Side-chain swaps in a nanobody against a ribosomal subunit interface protein

The target, a ribosomal subunit interface protein from Candidatus Komeilibacteria (possibly one domain of it): MEYQVYSKNVFVTDSLSEYLRMKMAHIDKLSVNPIACRVDVSRDAHHRKGEVFRIEINMTVPNRLLRIVEVQSDMRAAIDIATDKLLEQLKKYKSKAIDLRRGFSRLFKRQRRNSR

The starting nanobody, numbered sequentially rather than by an antibody scheme: QVQLVESGGGVVQPGRSLRLSCAASGSISNIRTMGWYRQAPGKQRELVASINLKDGKTNYADSVKGRFTISRDNSKNTMYLQMNSLKPEDTAVYYCYAFDRRNLSPRKLKIVDYWGQGTQVTVSS

The two are predicted to dock like this:
């Protein structure tokens, strides 16, 4: 998988990018083959404490854009929750695509039956 | 592009050893880290071992520390995983990976993961 990471008011260390990559690796197993993936990480410049770390993931897949936004008090926690939500959205995306194929197959079988 | 080819997997008895190899080819000059992940049936892919290609620093999962050793032959662009004292719990598909991290600008970086096809390791009596 390939993606770009944009940062604002937070330094993306090798350790943090490796952590993000580790969490994103679960998505590769879904065989979704995304067209593009952009990750934005930032820290709120106006507050010292609280939920100041933000991650936004925008993943383009065939006929859909999947967008996750998560804000937490810790950057690694934000990555964890955002990547888990992205994984669940991708599972739903795959399930919906399967249901469309099943619906088309059912319609095709009805047409064959009616032509008897 | 980077191609990774694993070899050395197989079926072995508990307590025995295996050595996995991963040959890297293509545009490998920007790779910072290589390593091994594994995935057992019904489980998530987990890190086993990694090595930083610039400074040689290694990391291991707690479950394999003292039993597995990751190494690299710089002259052959080949990474190895020596797996000693194998346990049934080590049964999994083992994937070689390479991690490319490139700064495109002060606030933008590109992350590219490369994966091998995997090699099966089965530890059974």
């Amino acid at each position: 998988m390939e993606y770009q990471v944009y940062s604002k008011n937070v330094f993306v260390t090798d350790s943090l990018s490796e952590y993000l990559r580790m969490k994103m690796a679960h998505i590769d197993k879904l065989s979704v083959n995304p067209i593009a993936c952009r990750v934005d990480v930032s820290r709120d410049a106006h507050h010292r404490k609280g939920e100041v770390f933000r991650i936004e993931i925008n993943m383009t897949v065939p006929n859909r854009l999947l967008r996750i936004v998560e804000v937490q008090s810790d950057m690694r926690a934000a990555i964890d929750i955002a990547t888990d939500k992205l994984l669940e959205q991708l599972k739903k995306y795959k399930s919906k695509a399967i249901d469309l194929r099943r619906g088309f197959s059912r319609l095709f079988k009805r047409q064959r039956r009616n032509s008897r | 592009q980077v191609q990774l080819v694993e070899s050395g997997g197989g079926v072995v008895q508990p307590g025995r050893s295996l050595r996995l190899s991963c040959a890297a080819s293509g545009s490998i000059s920007n790779i910072r880290t290589m390593g091994w992940y594994r995935q057992a049936p019904g489980k998530q892919r987990e890190l086993v071992a990694s090595i930083n290609l610039k400074d040689g620093k290694t990391n291991y999962a707690d479950s394999v520390k003292g039993r597995f050793t990751i190494s690299r032959d710089n002259s052959k662009n080949t990474m190895y995983l020596q797996m000693n004292s194998l346990k049934p719990e080590d049964t999994a598909v083992y994937y070689c990976y390479a991690f490319d991290r490139r700064n495109l600008s002060p606030r933008k970086l590109k992350i590219v993961d490369y994966w091998g096809q995997g090699t099966q390791v089965t530890v059974s009596s």

The site comprised the target's N-terminal strand, M1 to S7, the loop residues V12 and T13, and a helical surface between D14 and K29. All structures and outcomes here were computed, and none was measured. Each variant was made from the incumbent, the best design so far, and compared with it. The starting nanobody had no reliable pose, so its contacts were unknown.

The first variant, R101Y, replaced a CDR3 arginine with an aromatic residue. Scoring placed it below the incumbent. No pose emerged, though the loss of positive charge may have mattered.

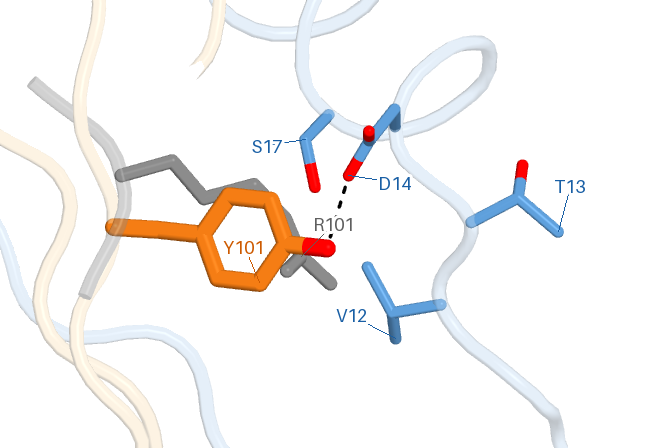
R101Y near target V12, T13, D14 and S17, with the old side chain gray, the new one orange and target residues blue. These views use one predicted model apiece and draw its polar contacts as dashes; the description keeps to bonds found in a majority of the models.

I111S exchanged a hydrophobic CDR3 side chain for a small polar one. With this swap, the target was predicted to be held more weakly. The pose stayed uncertain, but the result hinted that the position needed nonpolar bulk.

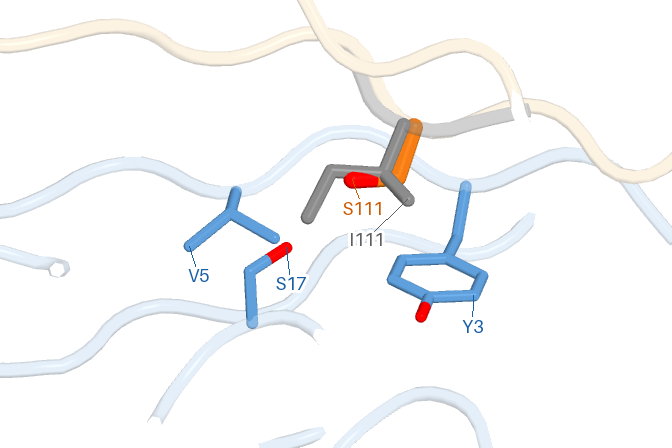
I111S near target Y3, V5 and S17.

R101K replaced the CDR3 arginine with lysine. It left predicted binding about as it was, and the starting design stayed. Since lysine was tolerated and tyrosine was not, charge seemed the useful property.

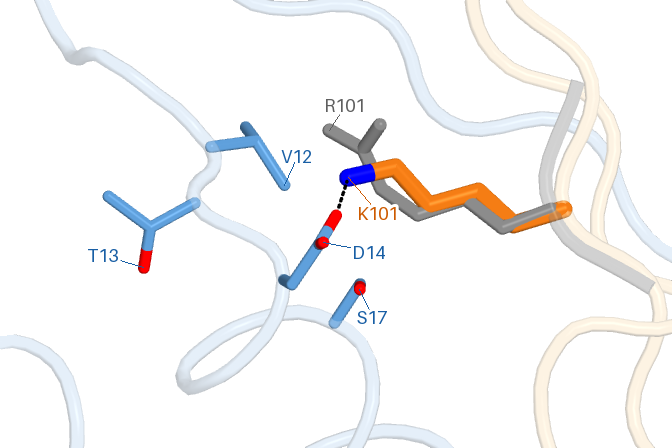
R101K near target V12, T13, D14 and S17.

Y97W enlarged an aromatic residue at the base of CDR3. The variant scored about level with the incumbent and was not kept. It too lacked a dependable pose.

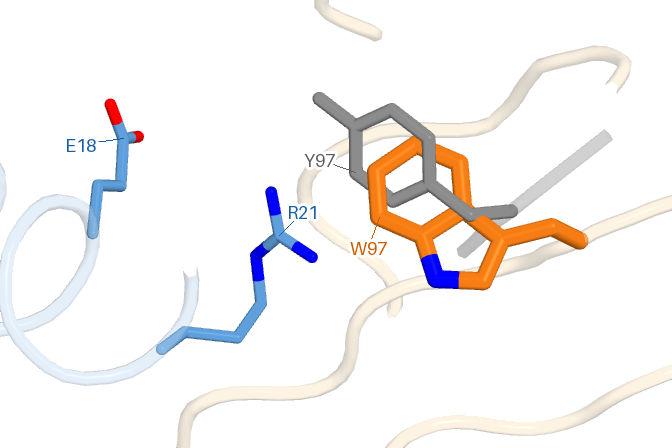
Y97W near target E18 and R21.

R32D reversed a charge in CDR1. The modelled hold on the target weakened. No contacts could be assigned, although an aspartate might have been repelled by the site's acidic residues.

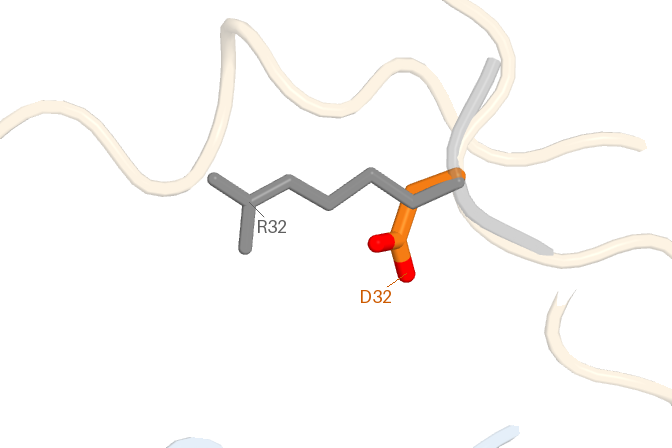
R32D, with the old binder laid onto the new pose and no target residue close enough to draw.

R32K+R101N changed both arginines, keeping only the CDR1 charge. The pair weakened predicted binding. With two swaps and no settled pose, neither could be singled out.

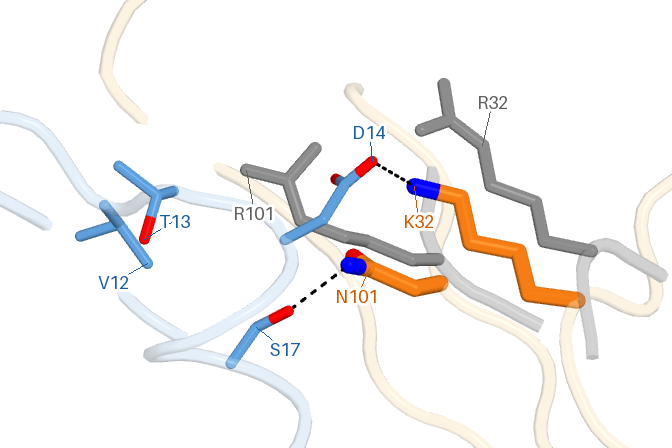
R32K+R101N near target V12, T13, D14 and S17.

I111Y replaced the CDR3 isoleucine with a hydroxyl-bearing ring. Scoring put it below the incumbent, again without a trustworthy pose. Both hydroxyl-bearing replacements had fared poorly here, despite their different sizes.

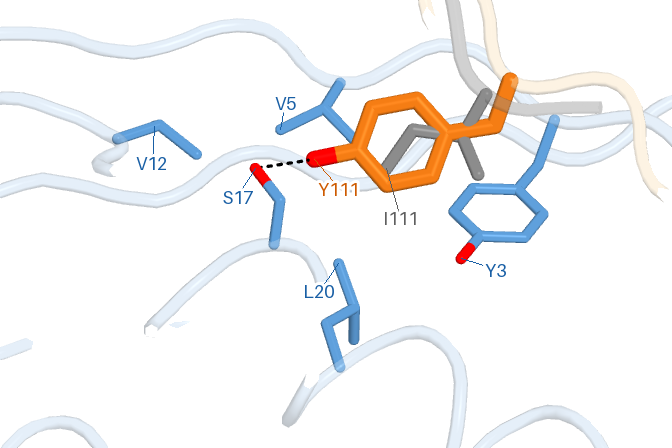
I111Y near target Y3, V5, V12, S17 and L20.

D113T removed a negative charge near the end of CDR3. The target was predicted to be held more tightly, and the variant became the incumbent. A credible pose now appeared, with T113 forming a backbone-to-backbone hydrogen bond to target M1. That bond needed no particular side chain, so the benefit perhaps came from threonine's preference for strands, or from removing a charge near target D28.

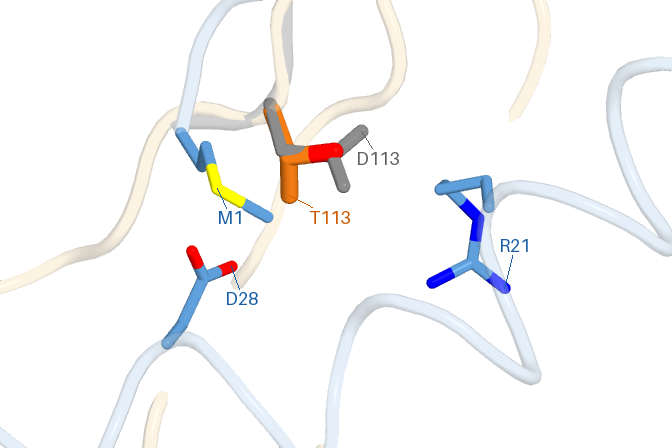
D113T near target M1, R21 and D28.

L104P replaced a CDR3 leucine that only grazed target Q4. It greatly weakened predicted binding, and the pose became uncertain again. So slight a contact could hardly explain this; proline more likely restricted the backbone and distorted the loop.

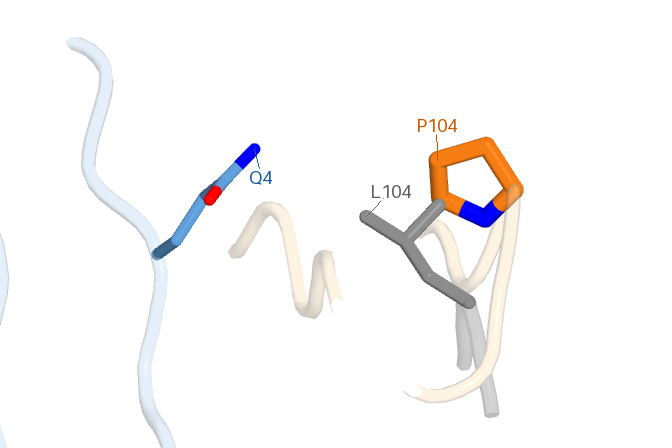
L104P near target Q4, with the variant laid onto the earlier design's pose.

T33Y replaced a CDR1 threonine that hydrogen-bonded to target E18 and lay against it. The variant scored below the incumbent. Tyrosine merely brushed target D14 and E18, suggesting that it was too long to make the same bond. New contacts elsewhere, from binder Y37, Q44 and Y97 to target R21, H26 and E18 respectively, did not compensate.

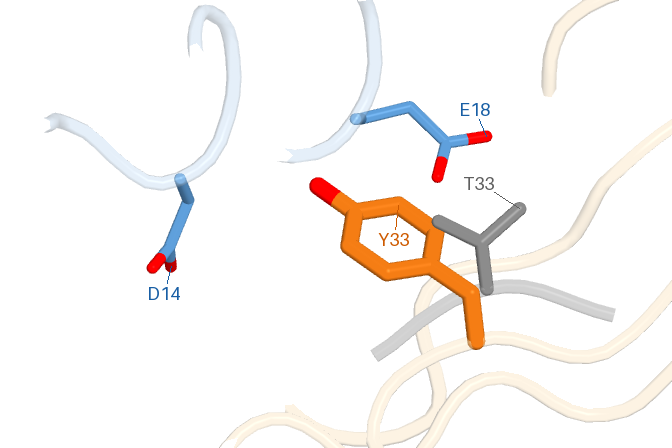
T33Y near target D14 and E18.

K108V replaced a CDR3 lysine that rested against target Q4 and Y6 and hydrogen-bonded to Y6. The modelled hold tightened, and the swap was carried forward. Valine kept only the packing on Y6, while binder L104 settled against Q4 and binder L109 lost its packing on target V5. A beta-branched residue may have steadied the extended segment running beside the target's strand, outweighing the lost hydrogen bond.

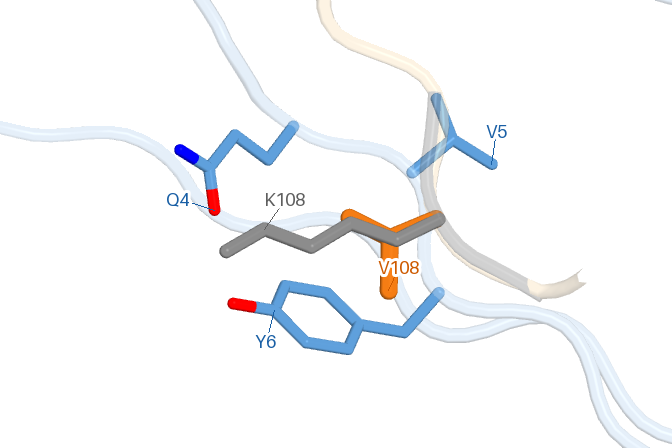
K108V near target Q4, V5 and Y6.

K54R changed a CDR2 lysine that had no persistent contact with the target. Predicted binding stayed much the same, and the incumbent remained. Arginine formed a salt bridge with target D14, but such bonds often gain little when exposed to water.

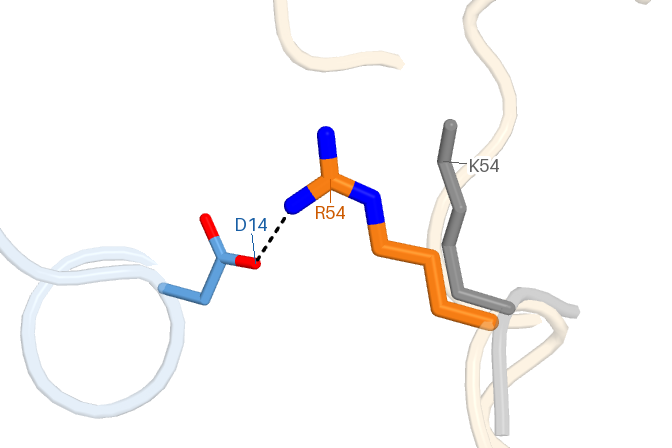
K54R near target D14.

I111F replaced the isoleucine that, in the incumbent's pose, packed against target Y3 and V5 and shared a backbone hydrogen bond with Y3. Scoring placed it above the incumbent, which it replaced. Phenylalanine kept these contacts and also reached target S17 and L20, although binder R101 and W115 lost packing on target D14 and A25 respectively. The ring apparently filled the groove between strand and helix without bringing in a polar group, as serine and tyrosine had.

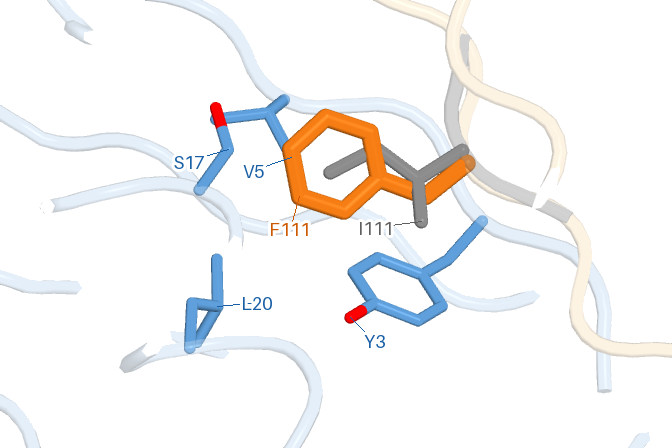
I111F near target Y3, V5, S17 and L20.

Y97Q replaced a tyrosine that both hydrogen-bonded to target R21 and packed against it. The target was predicted to be held more weakly. Glutamine kept the hydrogen bond but lost the packing, and new hydrogen bonds from binder T113 to target D28 and the M1 backbone did not make up the difference. Given the earlier tolerance of tryptophan, an aromatic face against the arginine probably mattered.

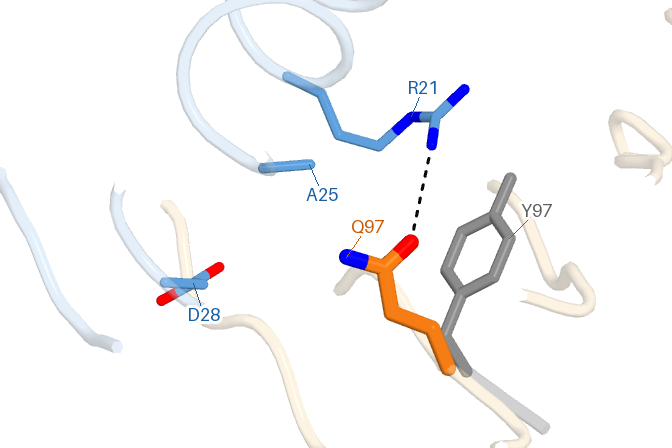
Y97Q near target R21, A25 and D28.

R107D+F111Y changed a CDR3 arginine whose backbone hydrogen-bonded to target S7, together with the phenylalanine in the groove. The pair greatly weakened predicted binding. Yet both positions kept their contacts, and Y111 added a hydrogen bond to target S17, so contacts did not explain the loss. The charge reversal, a hydroxyl in the groove, or both could have been responsible.

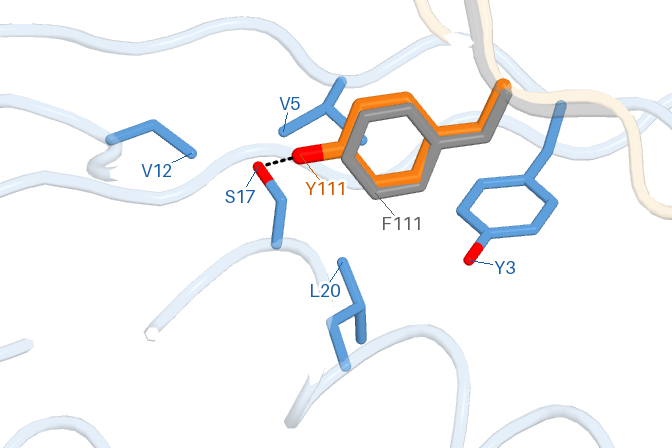
F111Y near target Y3, V5, V12, S17 and L20.

F99H replaced a CDR3 phenylalanine that lay against target R21. The variant scored far below the incumbent and had no reliable pose. The smaller, more polar ring was presumably a poorer partner for the arginine.

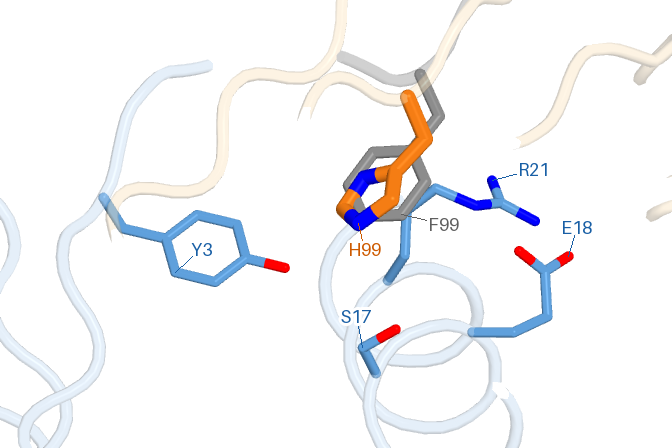
F99H near target Y3, S17, E18 and R21.

F99W put a larger ring in place of that same phenylalanine on target R21. The modelled hold weakened. Tryptophan touched target S17 and E18 as well as R21, so more contact did not mean a better fit. Taken with histidine, this suggested a space suited to phenylalanine's size and nonpolar character.

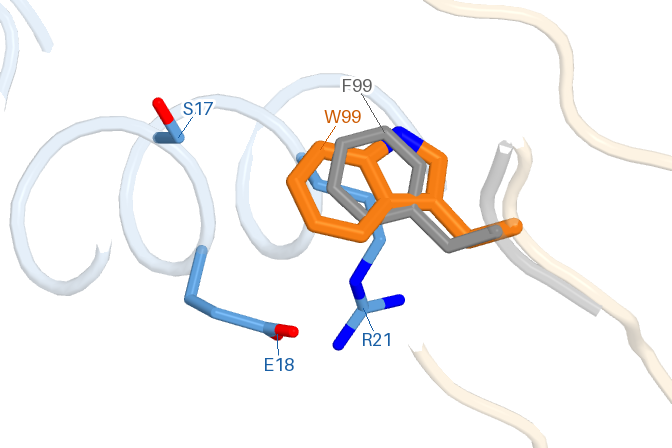
F99W near target S17, E18 and R21.

T33S+K54R changed the threonine hydrogen-bonded to target E18 and the lysine that lacked a lasting contact. The pair strengthened predicted binding and became the incumbent. Serine kept the bond to E18, R54 only skimmed target D14, and binder R101 lost its packing on target S17. These contacts offered no clear explanation. K54R had been neutral in an earlier incumbent, which pointed toward the smaller serine, but T33S was never tried alone.

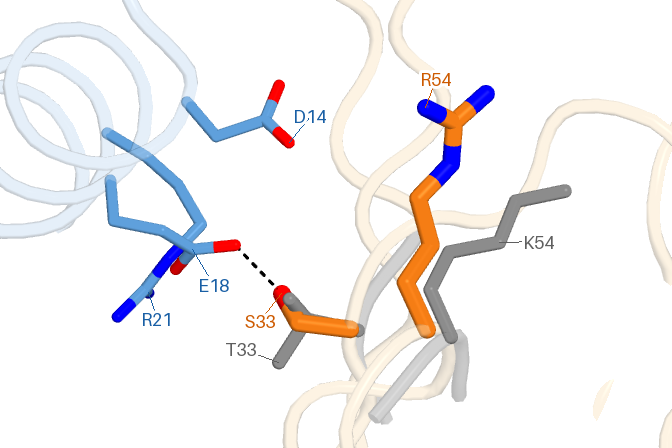
T33S+K54R near target D14, E18 and R21.

The best design overall carried T33S+K54R+K108V+I111F+D113T. It ranked far above the start and had a confidently predicted interface.

Its sequence: QVQLVESGGGVVQPGRSLRLSCAASGSISNIRSMGWYRQAPGKQRELVASINLRDGKTNYADSVKGRFTISRDNSKNTMYLQMNSLKPEDTAVYYCYAFDRRNLSPRVLKFVTYWGQGTQVTVSS

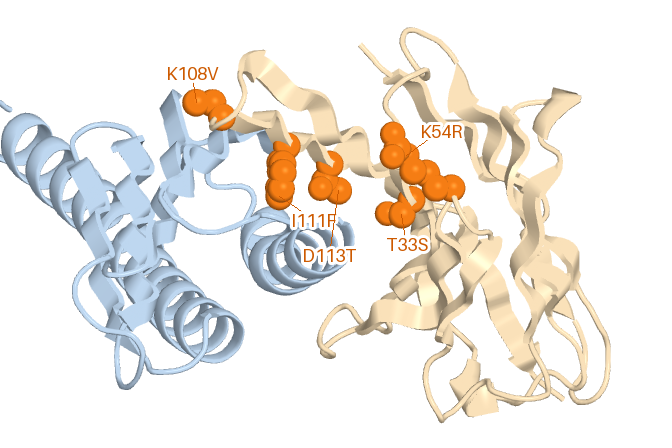
The final complex, with the target pale blue, the binder pale orange and side chains that differ from the start as orange spheres.

The predictions favored a binder that extended the target's sheet, with CDR3 residues 107, 109, 111 and 113 pairing through their backbones with target S7, V5, Y3 and M1. Along this segment they favored valine at 108 against target Y6, phenylalanine at 111 in the groove lined by target Y3, V5, S17 and L20, and threonine at 113. Binder K110 added a salt bridge to target E2.

On the helix, they favored aromatic residues around target R21, with tyrosine at 97 and phenylalanine at 99. The acidic end suited positive charges at binder 32 and 101, both forming salt bridges with target D14, and a small hydroxyl-bearing residue at 33 for target E18. Framework residues Y37, R45 and W115 covered the stretch from target R21 to K29.

The predictions disfavored proline at 104, aspartate at 32 or 113, tyrosine at 33 or 101, glutamine at 97, histidine or tryptophan at 99, and hydroxyl-bearing side chains at 111. An added hydrogen bond or salt bridge was not in itself enough to improve predicted binding.